# Substitutions in a nanobody modeled against a Sel1 repeat protein

The starting design was a 116-residue nanobody (VHH) set against a largely helical surface of a Sel1 repeat family protein from Pseudomonadota. All structures and effects on binding were computed, and none was tested experimentally.

Target sequence: MRLNAMRKKIPVTVDSANMKRTLIPAILVFLTALNLHAGTPEGLAAAERGDYKTAFSEFLEAAKHGDAEAAKNIGWMYQHGRGVKSNFSEAMKWYRIAAEAGNPIAQNNLGHMLKAGYGGTRNPTEAMKWFEKSVAQNYPEAKANIGLMFCNGEGVERNFETCAKWLRKAADDGVAQAQFSLAVLYIGGAGVAKNESEAKKWAEKAAAQGHAEARTWLRIMSDTKSRGQNP

Starting nanobody: EVQLQASGGGLVQAGGSLRLSCAASRSASSIIWTGWYRQAPGKQRELVASIFFNGDTDYPDSVKGRFAISRDNAENTVYLQMNSLKPEDTAVYYCNTLFSGFRFFWGQGTQVTVSS

Co-folded model of the target and the binder:
């Protein structure tokens, strides 16, 4: 096995040539100990070339043999209708399999579906528990999701100060959605003292990462001087 | 998916009033910001009123004193009261709303026609 996920991330450093020749002797001792399934590398390759039907089939076979990453990918494919017809109930089922196996992305995605009621009844209390498990594995997007639950009072009493604290943690980690959401809190003075300069700086950071809502927001703020005749 | 419905447009004589509403199809999300825009034929879309969740409002000079934006959190609806209407206010009016998920959604337009 070796490392279908790690194979996509194998660096092209100076060690890459030595890694290829040395990797075979050294890694032969450990290759059979890794839990990569034959279908997952093939599924990723198929997805990269846009062959989502093949990708789904390969991920399904790997997931049947306990591959949590493949299960997470199947959940994503059902959620977005790639290689299969969109089905939120199936997406949630597969994300739960991966989340229970400890996949932090699946824990975050399951939490989001539970909060929104996609694929079942809304359950923001359970959503919070899954986001907390994802945060315990340092998944930054889950910090943003916890913050947003406090901003909205979903599963918890609404608290803009707690929201701002969680959003700041995620924004410092570079989560563009958290950066934009924090900017909005500074404009409104919710959970933080009103500060348009801070709001602009955080919105610009999110926009620099390609965050569409941040770019729209910055355009709207610059366009608020649309002219018409005085009454 | 959230859908917005702008309504309340119609034909009115100059000097008259209309009240537009922007209602969300889902009741669970909080409105953080709403902007009312208008677009006359052959012109660019322009912002004519906005309201933030803390109650702060903003208006361009062309409508200040004549237009008033307000929100009803219980109904998840934002209103635009348009008074002292002029023929120049004739346009399709749109709402753009930022919800608690911090994503923008556009409503379908509603026609306002002001006759002289």

Numbering is sequential along each chain and follows no antibody scheme. Nanobody CDR3 lay across the target's helices: L98 and F102 shared a hydrophobic patch around target F180 and V184, S100 hydrogen-bonded to target N152, and R103 and F104 met target E213. In CDR1, W33 rested on target W217. In CDR2, F52, F53 and N54 gathered around target G188 and A190, and D56 formed a salt bridge with target K194.

## F102Y

F102Y was predicted to be deleterious. The CDR3 phenylalanine had contacted target L148, F180, S181 and V184, whereas the tyrosine design could not be placed reliably. This mostly nonpolar site may offer an added hydroxyl little room or no partner.

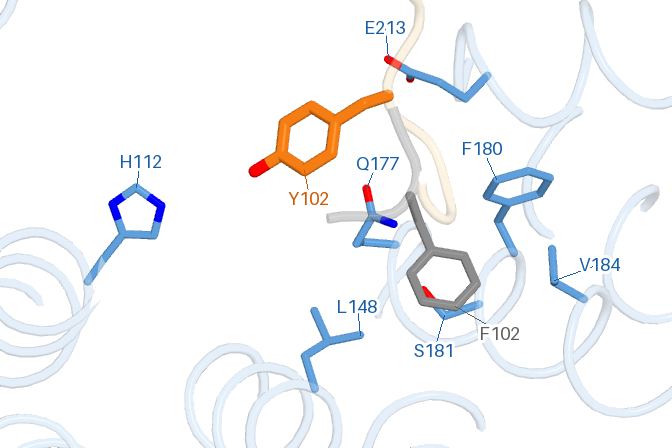
F102Y on the earlier design's pose near target L148, F180 and V184, with the old side chain gray, the new one orange and target residues blue. In every panel, a dashed line is a polar contact in that particular model; the text goes by what most predictions agree on, which may be fewer bonds.

## S29Y + F52T

S29Y + F52T was expected to enhance affinity greatly and became the best design so far. In CDR1, Y29 reached target N152, where serine had made no lasting contact. In CDR2, the smaller T52 kept target G188, gave up V184 and I187, and met K194.

The pose shifted: nanobody S30 gained a hydrogen bond to target R158, nanobody I32 settled against target F160 and V184, and nanobody N54 lost its bond to the target G188 backbone. Removing the CDR2 ring may have let CDR1 move closer, but neither substitution was tested alone.

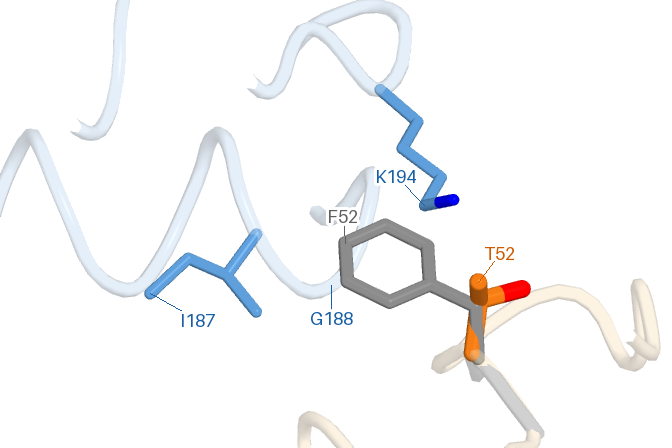
F52T beside target I187, G188 and K194, with the old binder laid onto the new pose.

## Y29L + N96F

Y29L + N96F scored far below the best design so far, with an uncertain binding position. The pair removed the CDR1 ring lying against target N152 and enlarged a CDR3 residue that had only grazed target W217. Either lost contact or crowding could have been responsible.

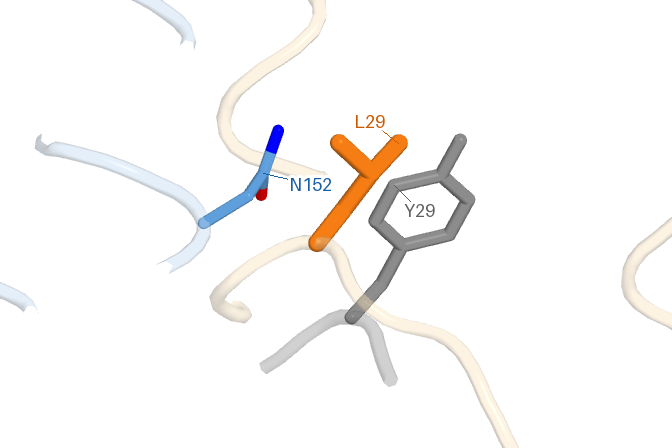
Y29L near target N152, overlaid on the earlier design's pose.

## S30R + N96Y

The calculation strongly disfavored S30R + N96Y. In CDR1, a hydrogen bond to target R158 gave way to a probably repulsive meeting of two positive side chains. Y96 in CDR3 reached target I220, but framework Q44 lost its contacts with target D223 and K225. Both designs with a ring at position 96 fared poorly, though each carried another substitution.

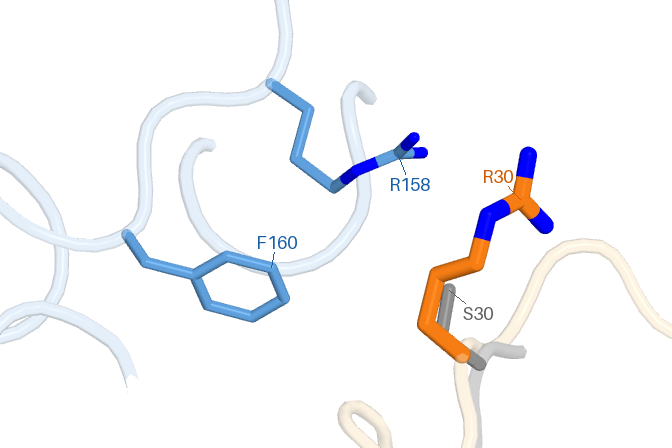
S30R beside target R158 and F160.

## Y59R + L98D

Y59R + L98D was predicted to be highly damaging, and no dependable arrangement emerged. In CDR3, L98 had sat against target V184, I187 and W217, where burying a carboxylate would probably be costly. In CDR2, Y59 had bonded through its backbone to target R227, so arginine may also have brought like charges together.

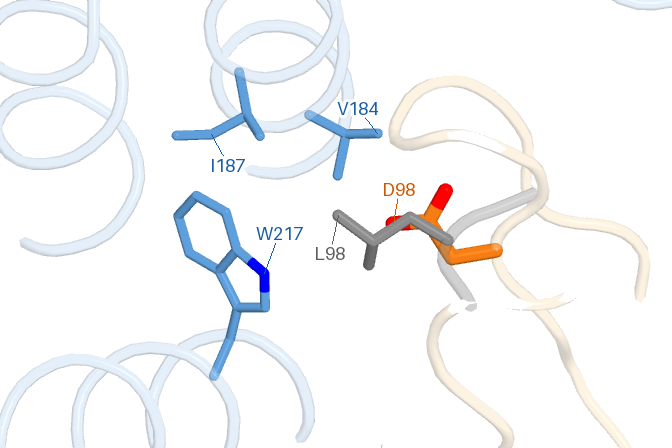
L98D next to target V184, I187 and W217.

## W33G + R103T

A large reduction in affinity was expected for W33G + R103T, whose placement was unresolved. Glycine removed the CDR1 ring that had covered target I187, G188 and W217, plausibly leaving a gap. Threonine removed the long, positive CDR3 side chain beside acidic target E213.

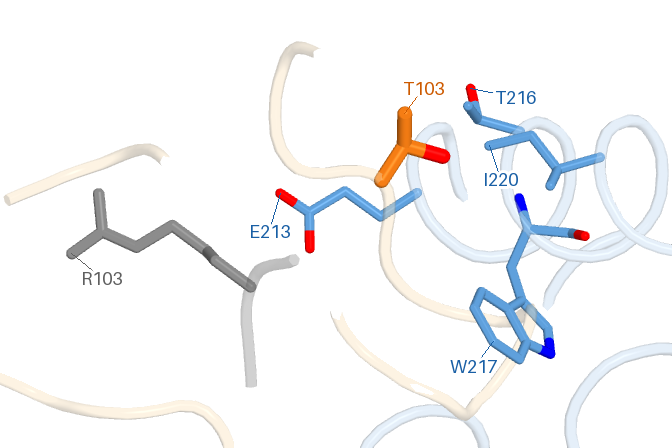
R103T near target E213, T216 and W217, overlaid on the earlier design's pose.

## F53D + L98S

F53D + L98S also scored far lower, and its orientation was unclear. In CDR2, F53 had lain against target F160 and A190, with a backbone bond to G188, while L98 in CDR3 had covered target V184, I187 and W217. Smaller polar side chains presumably served these hydrophobic sites poorly.

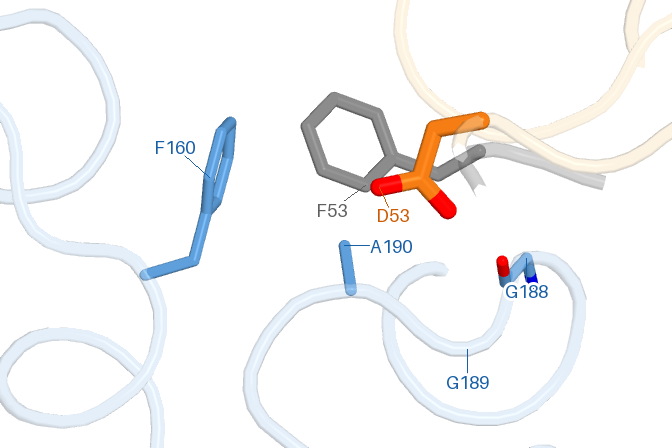
F53D near target F160, G188 and A190, overlaid on the earlier design's pose.

## I32V + N54M

I32V + N54M was strongly disfavored and yielded no trustworthy complex. Valine shortened the CDR1 side chain nestled among target F160, V184, G188 and A190. Methionine removed the CDR2 amide that, in the shifted pose, had bonded to the target G189 backbone. Both changes preserved rough size, yet either may have upset a close fit.

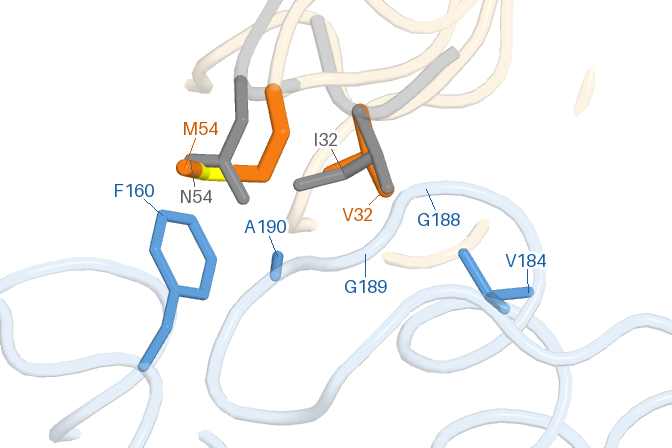
I32V and N54M beside target F160, V184, G189 and A190.

## A28S + F53M

A28S + F53M was predicted to be advantageous and was carried forward. Position 28 in CDR1 went from brushing target R158 to making no persistent contact. In CDR2, M53 retained target F160 and A190, though the backbone bond to G188 was absent. A flexible nonpolar chain may suit this site, but the contacts did not explain the gain or assign it to either substitution.

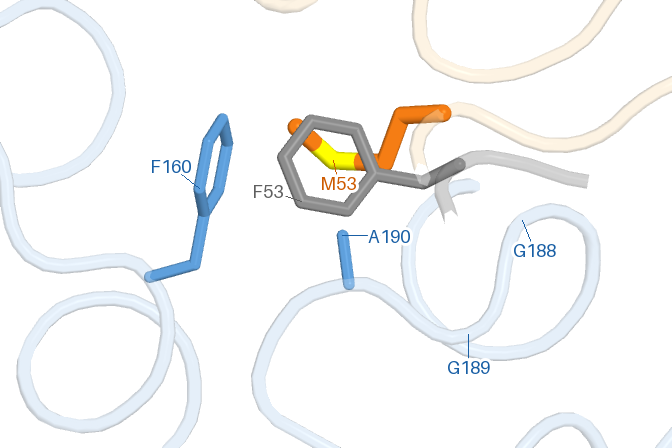
F53M against target F160, G188 and A190.

## G101N

G101N was predicted to be beneficial and joined the best design so far. The CDR3 asparagine only skimmed target L148 and N152, much as glycine had skimmed N152. Among its neighbors, S100 gained a backbone hydrogen bond to target N152 and F102 reached target L167, while R103 lost its close packing with target E213. The benefit may therefore have come from a change in loop shape.

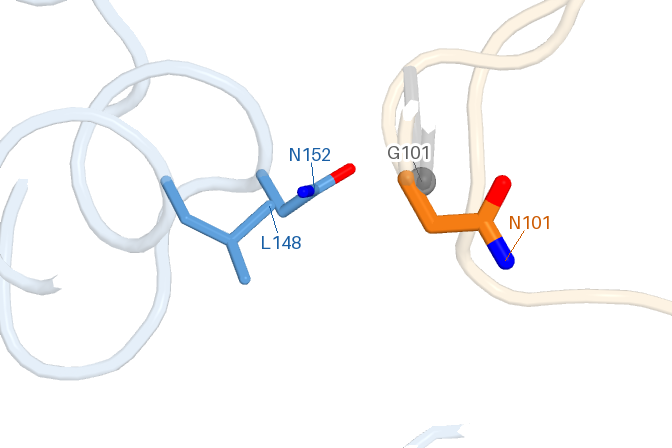
G101N near target L148 and N152.

## Y59I + L98M

Y59I + L98M was predicted to be neutral and was not retained. In CDR3, M98 met the same target residues as leucine, V184, I187 and W217, and R103 again lay against target E213. I59 in CDR2 lost the backbone bond to target R227. Together with the aspartate and serine designs, this suggested that position 98 needed a sizable nonpolar side chain.

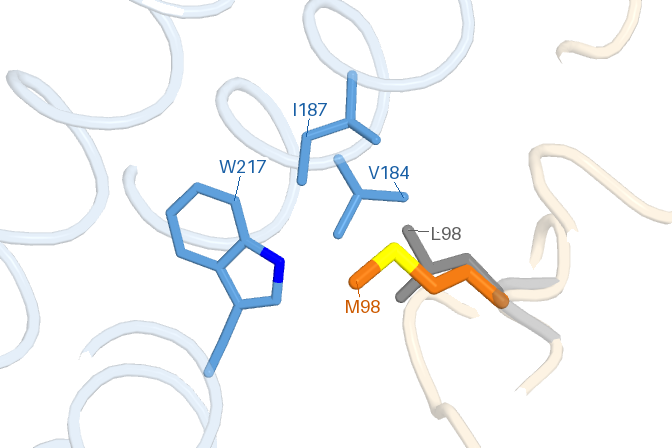
L98M against target V184, I187 and W217.

## Y29L + I32R

Y29L + I32R was expected to reduce affinity sharply, and its position on the target was doubtful. CDR1 lost the tyrosine against target N152 and acquired a long, charged side chain where isoleucine had met hydrophobic target F160 and V184. Both positions had featured in earlier unfavorable pairs, so either could have mattered.

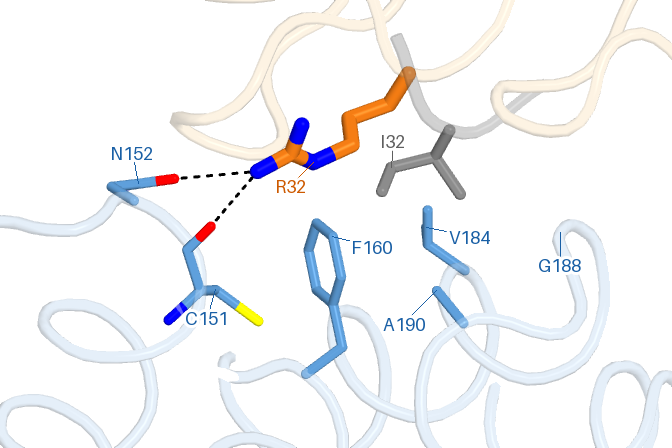
I32R near target N152, F160 and V184.

## D58E + S100R

D58E + S100R scored far below the best design so far, without a well-defined binding mode. In CDR3, S100 had hydrogen-bonded to target N152 and touched F160; arginine was probably too bulky there. In CDR2, glutamate lengthened an acid that had formed a salt bridge with target R227 while lying close to negative E196, possibly disturbing that balance.

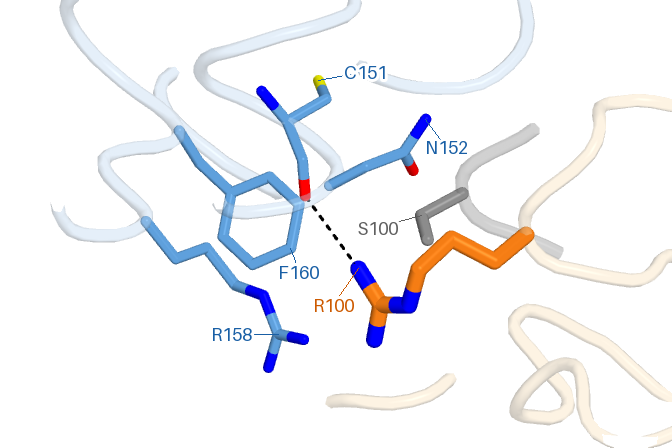
S100R near target N152, R158 and F160.

## D58I + F104Y

The calculation weighed heavily against D58I + F104Y. I58 in CDR2 removed the like-charge pairing with target E196 but also the salt bridge to R227. In CDR3, Y104 hydrogen-bonded to target T216 and stayed against E213, yet lost F180, W217, I220 and the backbone bond to E213. Framework L47 gained target T224, while Q44 lost target D223, T224 and K225. The new contacts apparently could not offset these losses.

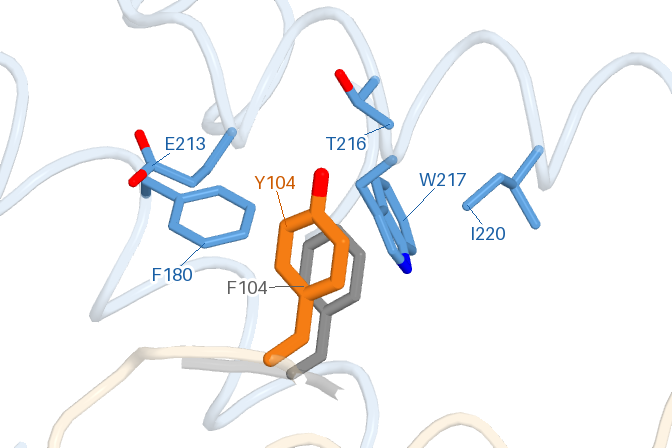
F104Y beside target F180, E213, T216, W217 and I220.

## F99V

F99V was predicted to be damaging, although both CDR3 side chains made only glancing contact with target V184. Nanobody I32 exchanged target F160 for G188, and framework P60 lost target R227. The phenylalanine may have acted indirectly, by supporting the neighboring loops.

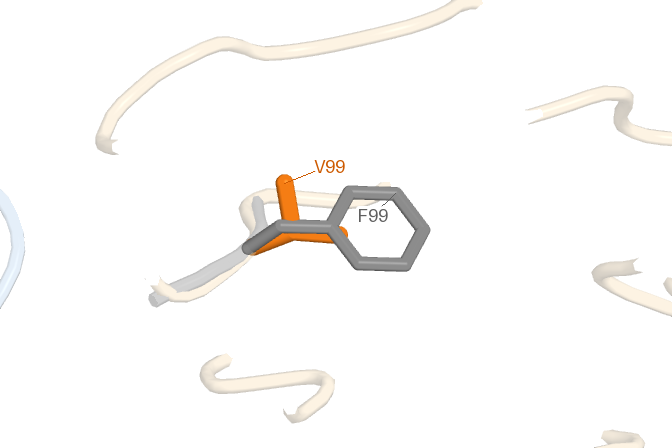
F99V, with no target residue close enough to be drawn.

## The final design

The best design overall carried A28S + S29Y + F52T + F53M + G101N. It scored far above the starting nanobody, and its interface was modeled with confidence.

Final nanobody: EVQLQASGGGLVQAGGSLRLSCAASRSSYSIIWTGWYRQAPGKQRELVASITMNGDTDYPDSVKGRFAISRDNAENTVYLQMNSLKPEDTAVYYCNTLFSNFRFFWGQGTQVTVSS

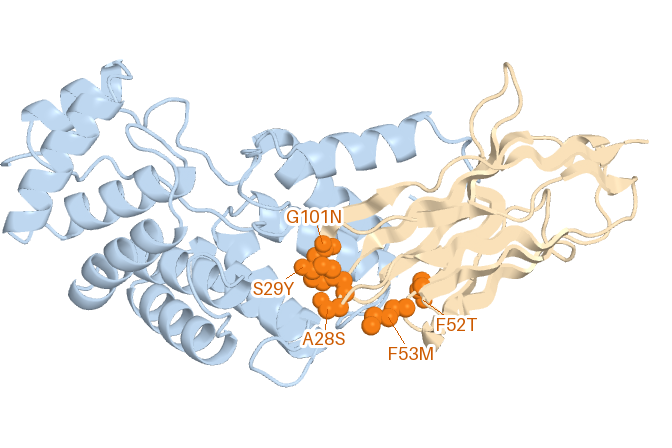
The final complex, with the target pale blue, the nanobody pale orange and side chains that differ from the start as orange spheres.

## What the predictions favored against this target

The predictions favored a hydrophobic center: nanobody F102 against target L148, L167, V184 and L185, F104 against target F180, W217 and I220, and W33 with leucine or methionine at 98 against target I187 and W217. Nanobody I32 and M53 covered target F160, and F99 appeared to help from outside the contact surface.

Around this center, the favored design used compact polar side chains: S30 for target R158, T52 beside target G188, N54 for the target G189 backbone, S100 for target N152, and N101 in CDR3. Nanobody Y29 also lay against target N152. Nanobody D58 and R103 complemented the charges of target R227 and E213, and framework residues 44 to 46 engaged target D223 to K225.

The clearest changes to avoid were tyrosine at 102 and valine at 99, each disfavored alone. Paired substitutions argued more tentatively against charged or small polar residues at the hydrophobic sites, arginine facing target R158, removal of the rings at 29 and 33, tyrosine at 104, and added bulk at 96 or 100.